# A nanobody against a Streptomyces nuclear transport factor 2 family protein

The target is a nuclear transport factor 2 family protein from Streptomyces.

Target sequence: MTLDFSSVIDLPPMTVPLDEYVQVLGQAFAPFSATHHTITGHVIEIDGDRATLHAHVRAEHWVPTERAGGGPDRWLVIGFYDNEAIRTPQGWRLSSVKLTATHQENAHLPGPAPVT

Starting nanobody, numbered sequentially like the target: QVQLQESGGGLVQAGGSLRLSCAASGRSISDYGVGWFRQAPGKEREFVATIGSWVPITYYTDSVKGRFTISRDNAKNTVYLQMNSLKPDDTAVYYCAARRGIFGVFYREKKADYWGQGTQVTVSS

In silico complex, binder last:
Amino acid sequence: MTLDFSSVIDLPPMTVPLDEYVQVLGQAFAPFSATHHTITGHVIEIDGDRATLHAHVRAEHWVPTERAGGGPDRWLVIGFYDNEAIRTPQGWRLSSVKLTATHQENAHLPGPAPVT
Amino acid sequence: QVQLQESGGGLVQAGGSLRLSCAASGRSISDYGVGWFRQAPGKEREFVATIGSWVPITYYTDSVKGRFTISRDNAKNTVYLQMNSLKPDDTAVYYCAARRGIFGVFYREKKADYWGQGTQVTVSS
Repeated sequence: MTLDFSSVIDLPPMTVPLDEYVQVLGQAFAPFSATHHTITGHVIEIDGDRATLHAHVRAEHWVPTERAGGGPDRWLVIGFYDNEAIRTPQGWRLSSVKLTATHQENAHLPGPAPVT
Repeated sequence: QVQLQESGGGLVQAGGSLRLSCAASGRSISDYGVGWFRQAPGKEREFVATIGSWVPITYYTDSVKGRFTISRDNAKNTVYLQMNSLKPDDTAVYYCAARRGIFGVFYREKKADYWGQGTQVTVSS
């Protein structure tokens, strides 16, 4: 499956097996003390054995207080998913995930306090 | 502010190995991702490898995959680039750069917050 998180993580799009995707998500969420992701406004289009999904996302991530360095502790991402899926004998499976961030707050967490 | 100093460059024959060090001072490197970039004479600086801050993410440019390994030692406040099976095309000034962030990885040099001064690597045939 293809992953494109380049709008929030400065790496190019990559192709990975589904099992690797699940492990990468687990590692990516490990530093957070809490997360809350809201996905709404789904628009789904089906063409035979292929489907596309467009949805709005509001993703909130908190870091432990000791890692916040005296600053804000919540990373906010607002944007869209544009995903693709394929139909298999076992049902629908994701084949592509793309996140487009249109707004972020505290994108550089955690980090040192600014030095004047 | 973090200051970065590269070391470990030098002259090596093709097929040889070098380990570059990116030593940080002023602040802990543990909250920064690190990227290695290189610039050959007459060429633009190009991405080589990056390692994440809190998350063990690494990424390499295609021409160095399987030959170069990036690693970090937060106790020594240092990031390393192990370069094996060196080729003359690897000849360049190598720079380390640091980026603040939860993941900290980057492949575009404009994302870097701090830069080192560079160390020369010369690979002879």

All structures and binding effects here are model predictions, and experiments might show something different.

## Contacts from across the binding loops

The first mutant is D31L+Y107L. Binder Asp31, in CDR1, forms a salt bridge with target Arg67, while Tyr107, in CDR3, lies along target Asp10, Leu11 and Pro12 and hydrogen-bonds to Asp10 through its backbone. Once these substitutions are made, the binder is predicted to grip more loosely than the starting design does. Leu31 cannot form the salt bridge, and Leu107 loses both its packing and its backbone-to-backbone bond with target Asp10. Either change could be responsible.

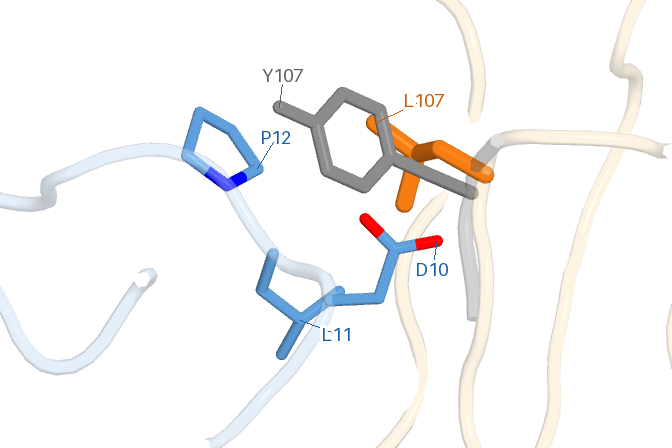
Y107L beside target Asp10, Leu11 and Pro12, with the old side chain gray, the new one orange and target residues blue. The close-ups each come from a single predicted structure, whose polar contacts are dashed; some don't hold up in repeat predictions, and the text doesn't count them.

R27K+D31G+K111P changes binder Arg27, which grazes target Pro112 and Ala113, the salt-bridging Asp31, and Lys111, which rests against target Asp10. Judged against the starting design, it confers greatly diminished predicted binding. Pro111 still touches target Asp10, but Lys27 and Gly31 find no lasting partner. The missing salt bridge is again a suspect, although proline may also constrain CDR3.

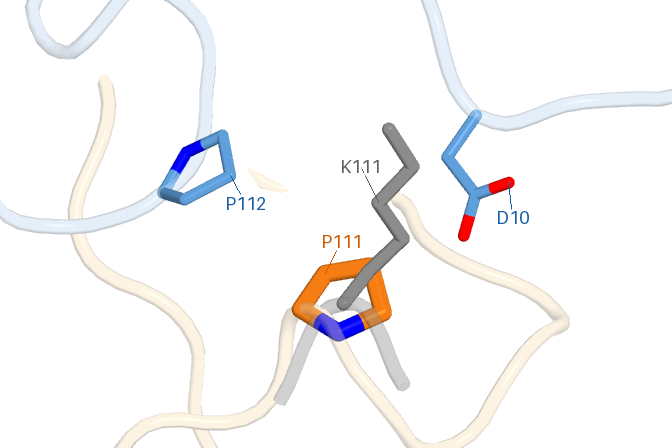
K111P with target Asp10 and Pro112.

I102F+R108H alters CDR3. Binder Ile102 sits among target Phe32, Trp75, Leu109 and Pro110, and Arg108 forms a salt bridge with target Asp10. Introducing the pair leaves predicted affinity about the same. Phe102 keeps the hydrophobic contacts and adds target Val63, while His108 stays against Asp10 with a hydrogen bond in place of the salt bridge. Both may be adequate replacements, or their effects may cancel.

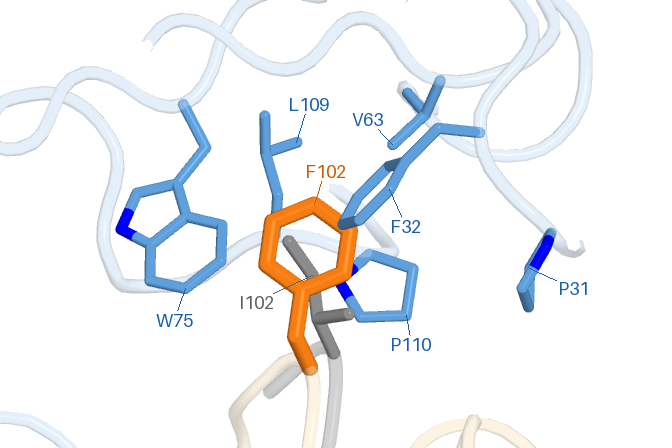
I102F among target Pro31, Phe32, Val63, Trp75, Leu109 and Pro110.

In P56I+R100Y+Y107R, the replaced binder residues are Pro56 of CDR2, against target Gln27; Arg100, against target Pro112; and Tyr107, along target Asp10 to Pro12. Versus the starting design, this mutant is predicted to be the weaker binder. Tyr100 adds target Gly111, but Ile56 only brushes Gln27, and Arg107 packs against Pro12 alone and loses the backbone-to-backbone bond with Asp10. The thinner contact at 107 is one plausible cause.

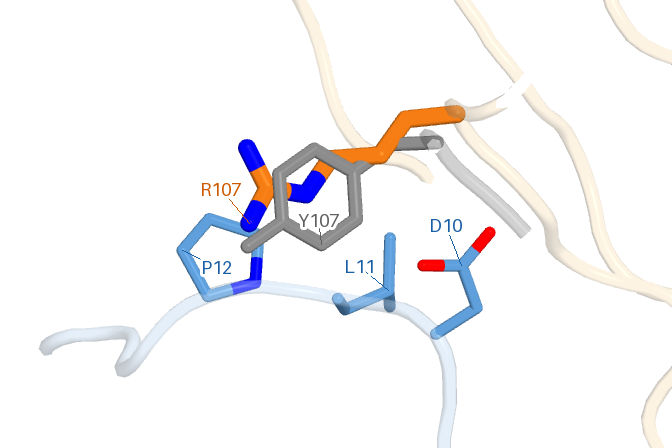
Y107R beside target Asp10, Leu11 and Pro12.

## The surface from target Ile9 to Phe32

F103T+V105A+Y107R replaces binder Phe103, which contacts target Ile9, Ala28 and Trp75, and Val105, which contacts target Leu11, along with Tyr107. The combination is predicted to be favorable for binding and becomes the best design so far. Thr103 retains target Ile9 and Trp75 and gains a hydrogen bond to the backbone of Val8. Ala105 still reaches target Leu11, and this time Arg107 keeps the backbone-to-backbone bond with Asp10. Smaller side chains and the new hydrogen bond may seat CDR3 better, but no substitution can be credited individually.

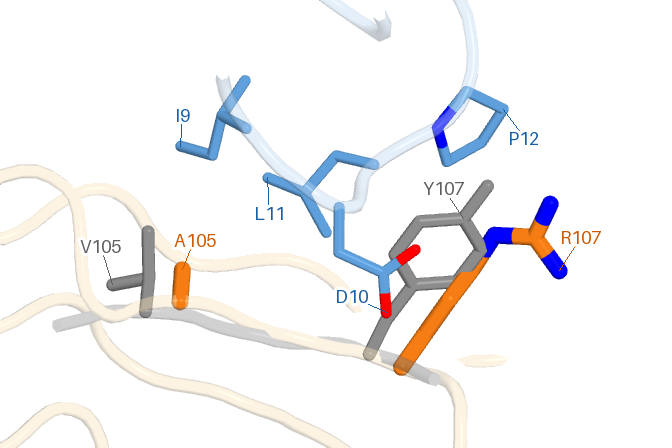
Y107R and V105A with target Ile9, Asp10, Leu11 and Pro12.

W54F acts on CDR2, where binder Trp54 now touches target Ala28, Pro31, Phe32 and Pro112. Relative to the best design so far, the mutant is predicted to bind better, and it is carried forward. Phe54 keeps target Pro31 and Phe32 and reaches Val63, Pro64, Arg67 and Pro110. Binder Ser30, Val55 and Ile57 also gain contacts, with target Arg67, Phe32 and Ile9 respectively. The smaller ring probably fits this largely nonpolar patch more snugly, letting its neighbors settle in.

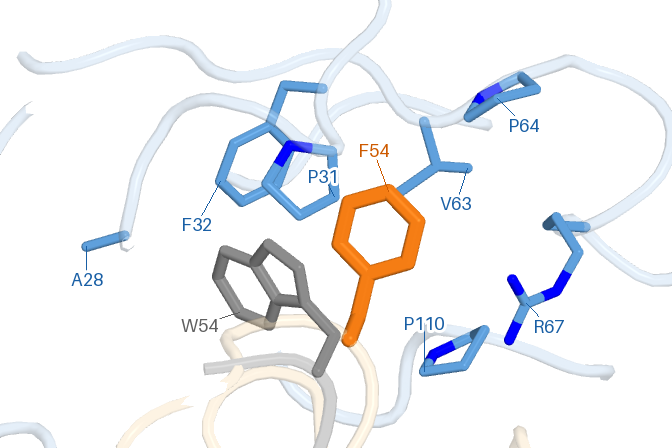
W54F among target Ala28, Pro31, Phe32, Val63, Pro64, Arg67 and Pro110.

## Around target Asp10

T50R+F106M+R108K changes binder Thr50, which skims target Leu11, and Phe106 and Arg108, which both lie against target Asp10. With these substitutions, the binder is expected to grip far more loosely than the best design so far. Arg50 contacts target Leu11, but Met106 has little hold on Asp10 and Lys108 keeps only its backbone hydrogen bond. A new salt bridge from binder Arg107 to target Asp10 does not rescue the mutant, suggesting that nearby positive charge is not enough.

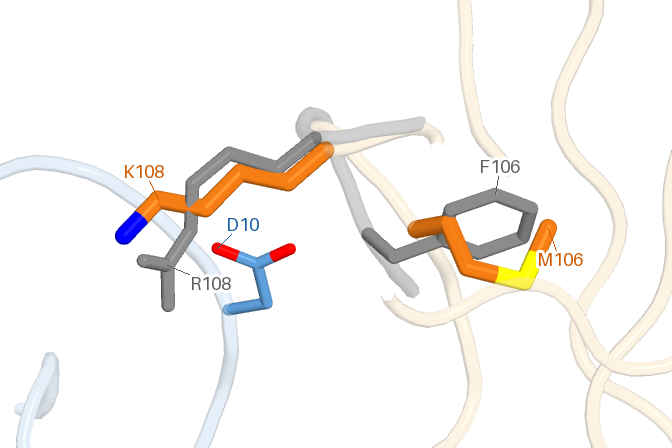
R108K and F106M beside target Asp10.

R108Y changes only the binder arginine that pairs with target Asp10. Judged against the best design so far, it confers greatly diminished binding in the model. Tyr108 keeps the packing and the backbone hydrogen bond but loses the salt bridge, and binder Ile57 and Ala105 leave target Ile9. Together with the histidine result, this suggests that the side chain at 108 needs a polar interaction with the carboxylate as well as close contact.

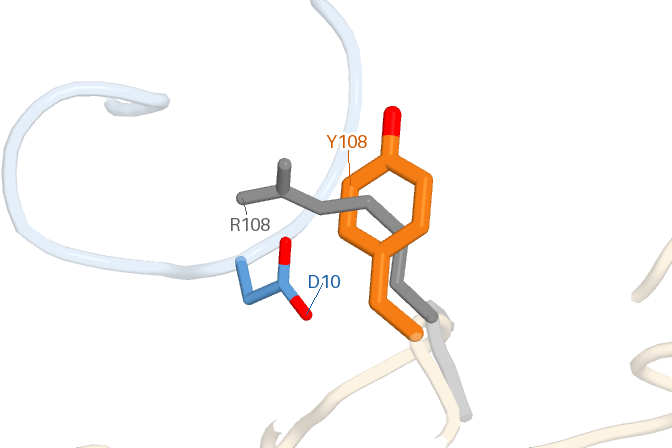
R108Y beside target Asp10.

## CDR1, CDR2 and their neighbors

S30A removes the hydroxyl of binder Ser30, whose backbone hydrogen-bonds to target Arg67. Introducing it lowers the predicted affinity relative to the best design so far. Ala30 loses the bond and scarcely reaches target Arg67. Since alanine has the same backbone groups, the effect is probably indirect, with serine helping to position the loop.

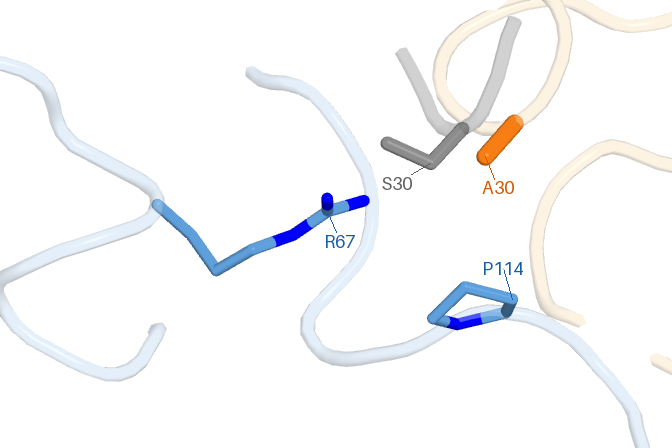
S30A with target Arg67 and Pro114.

R27Y replaces a binder residue that only grazes target Pro112. Versus the best design so far, the mutant is expected to be an equally good binder, and it is not kept. Tyr27 makes no persistent contact, so this position seems to contribute little.

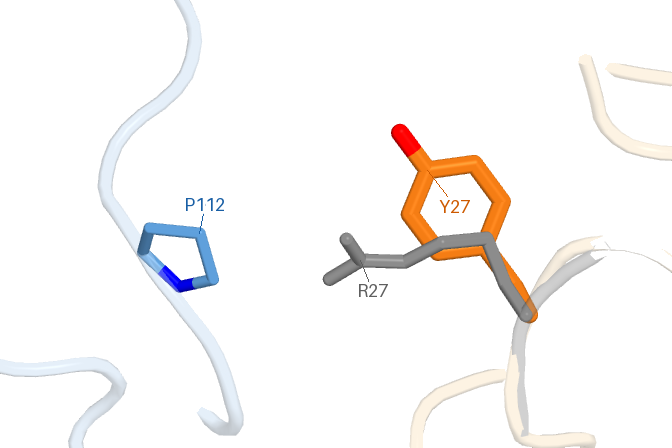
R27Y near target Pro112.

F54G removes the binder ring that sits among target Pro31, Phe32, Val63, Pro64, Arg67 and Pro110. The substitution is predicted to be unfavorable for binding. Gly54 merely brushes target Pro112, and binder Val55, Pro56 and Ile57 lose contacts too. The ring therefore appears both to fill the patch and to steady CDR2.

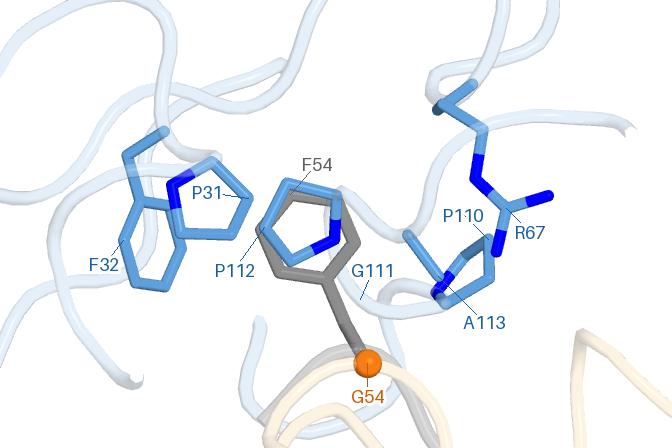
F54G with target Pro31, Phe32, Arg67, Pro110, Gly111, Pro112 and Ala113.

R27K+S30Y+G101S changes the peripheral binder Arg27, the Ser30 that bonds to target Arg67, and Gly101 of CDR3, which lightly touches target Ala107 to Pro110. Relative to the best design so far, it is predicted to bind worse. Lys27 has no stable partner, and Ser101 remains in faint contact. Tyr30 touches and hydrogen-bonds to target Arg67, but no longer through its backbone. That loss echoes S30A, although Ser101 could also contribute.

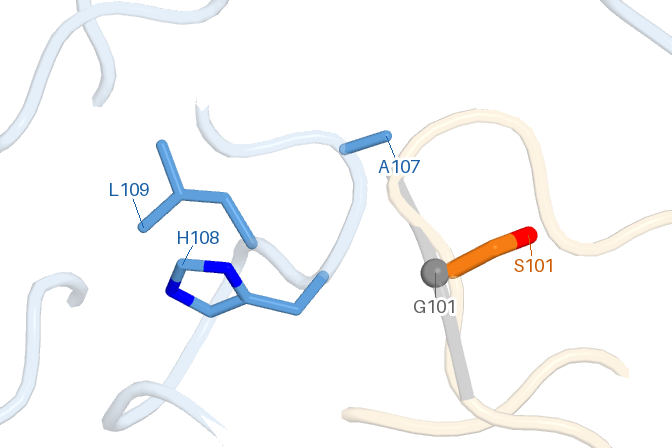
G101S beside target Ala107, His108 and Leu109.

P56I now appears alone, with binder Pro56 resting against target Gln27, Ala28 and Pro31. Once it is made, the binder is predicted to grip about as tightly as the best design so far, which stays unchanged. Ile56 keeps target Pro31 and uses a backbone amide hydrogen, which proline lacks, to bond with the backbone of Ala28. This may offset the packing it gives up.

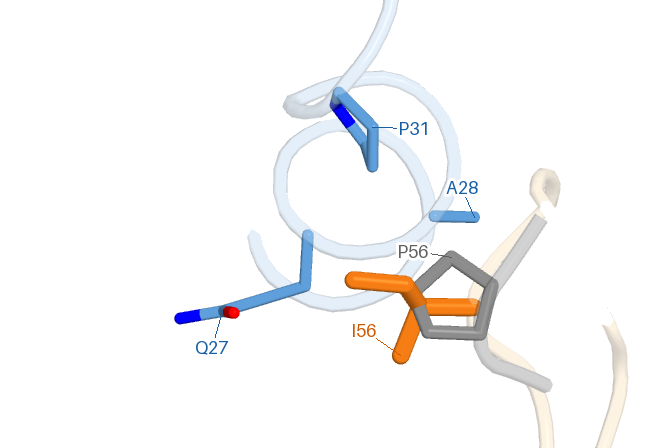
P56I beside target Gln27, Ala28 and Pro31.

S30T+I57L alters binder Ser30, bonded to target Arg67, and Ile57, which leans on target Ile9. Judged against the best design so far, the pair confers much poorer predicted binding. Leu57 adds target Leu11, but Thr30 trades the Arg67 bond for contact with Pro114. Binder Phe54 also shifts from target Val63, Pro64 and Pro110 toward Gly111 and Pro112. These conservative substitutions may thus be costly because they displace an important neighbor.

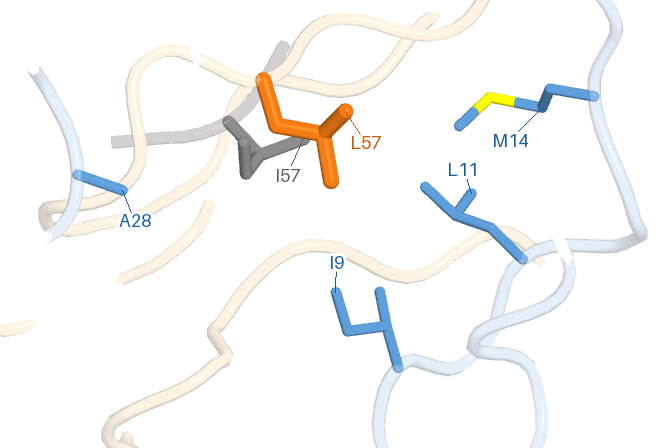
I57L with target Ile9, Leu11, Met14 and Ala28.

## Along target residues 9 to 14 and 107 to 110

Y59F+R107Y changes binder Tyr59, which covers target Leu11, Pro12 and Met14, and Arg107, which bonds to target Asp10 through its backbone and touches Pro12. Introducing the pair raises predicted affinity, making this the best design so far. Phe59 keeps the same nonpolar partners without the hydroxyl. The restored Tyr107 again spans target Asp10 to Pro12, and binder Arg100 gains a hydrogen bond to the backbone of target His108. Broader coverage by the ring at 107 is a likely contributor, suggesting that the earlier gain with Arg107 came from its companion substitutions.

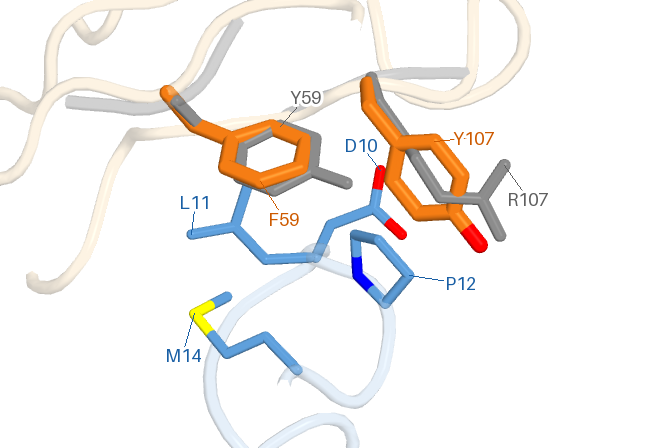
R107Y and Y59F with target Asp10, Leu11, Pro12 and Met14.

I102L+R108S replaces binder Ile102, nestled among target Phe32, Trp75, Ala107 and Leu109, and the salt-bridging Arg108. Versus the best design so far, this mutant is predicted to be much the weaker binder. Leu102 keeps its backbone bonds to target Ala107 and Leu109 but loses packing with Ala107. Ser108 hydrogen-bonds to target Asp10 with neither packing nor a salt bridge. Serine may be too small to do what arginine or histidine does, though Leu102 may share the blame.

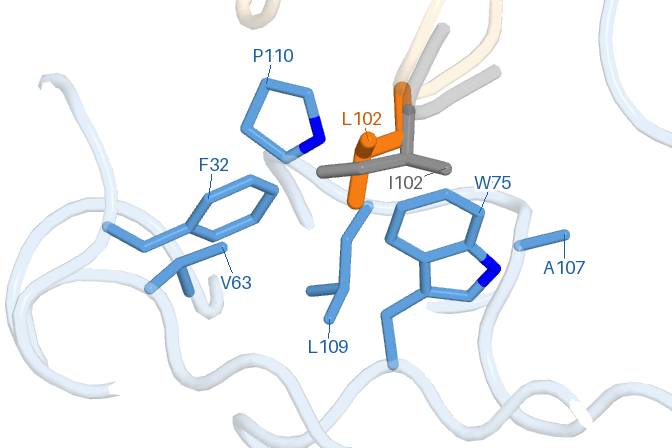
I102L among target Phe32, Val63, Trp75, Ala107, Leu109 and Pro110.

I57L+Y107R changes binder Ile57, against target Ile9, and Tyr107, along target Asp10 to Pro12. The combination is predicted to be strongly unfavorable for binding. Leu57 only skims target Ile9 and Val24. Arg107 keeps its backbone bonds but packs against target Pro12 alone, and binder Arg100 loses its bonds to the backbone of target His108 and Pro110. Poorer packing at both substituted positions is a plausible explanation.

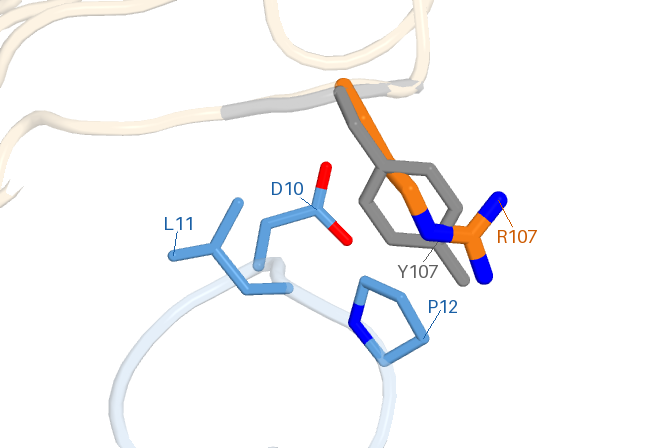
Y107R with target Asp10, Leu11 and Pro12.

## What the target wants from a binder

The best design overall carries W54F+Y59F+F103T+V105A, with position 107 back at its original tyrosine. It is predicted to bind far better than the starting nanobody, through a confidently modelled interface.

Final sequence: QVQLQESGGGLVQAGGSLRLSCAASGRSISDYGVGWFRQAPGKEREFVATIGSFVPITFYTDSVKGRFTISRDNAKNTVYLQMNSLKPDDTAVYYCAARRGITGAFYREKKADYWGQGTQVTVSS

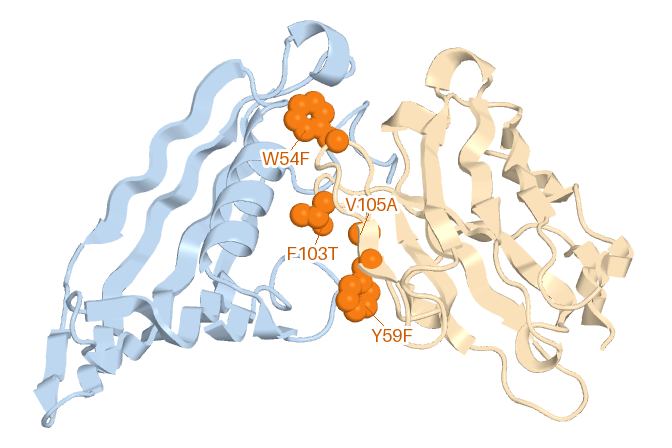
The final complex, with the target pale blue, the binder pale orange and side chains that differ from the start shown as orange spheres.

The predictions favor a firm hold on target Asp10 and its nonpolar neighbors. Binder Arg108 supplies the salt bridge, and Tyr107 combines backbone hydrogen bonds with a ring over target Leu11 and Pro12. Binder Ile57 and Phe59 add hydrophobic cover along target Ile9 to Met14. Small side chains at binder 103 and 105 are favored as a pair, with Thr103 bonding to the backbone of target Val8.

At the patch around target Pro31 and Phe32, the predictions favor phenylalanine at binder 54 over both tryptophan and glycine, with a hydrophobic residue such as isoleucine at 102 reaching target Trp75 and Leu109. Target Arg67 is best met by binder Ser30 and an acidic Asp31, although Asp31 is never changed alone. Binder positions 27 and 56 tolerate the single substitutions tried.

The clearest changes to avoid, by these predictions, are removing the ring at binder 54, replacing Ser30 and putting tyrosine at 108. Mutants with lysine or serine at 108, or leucine at 57, also fare very poorly, though always in combination with other substitutions. Even a chemically similar replacement can disturb the predicted fit.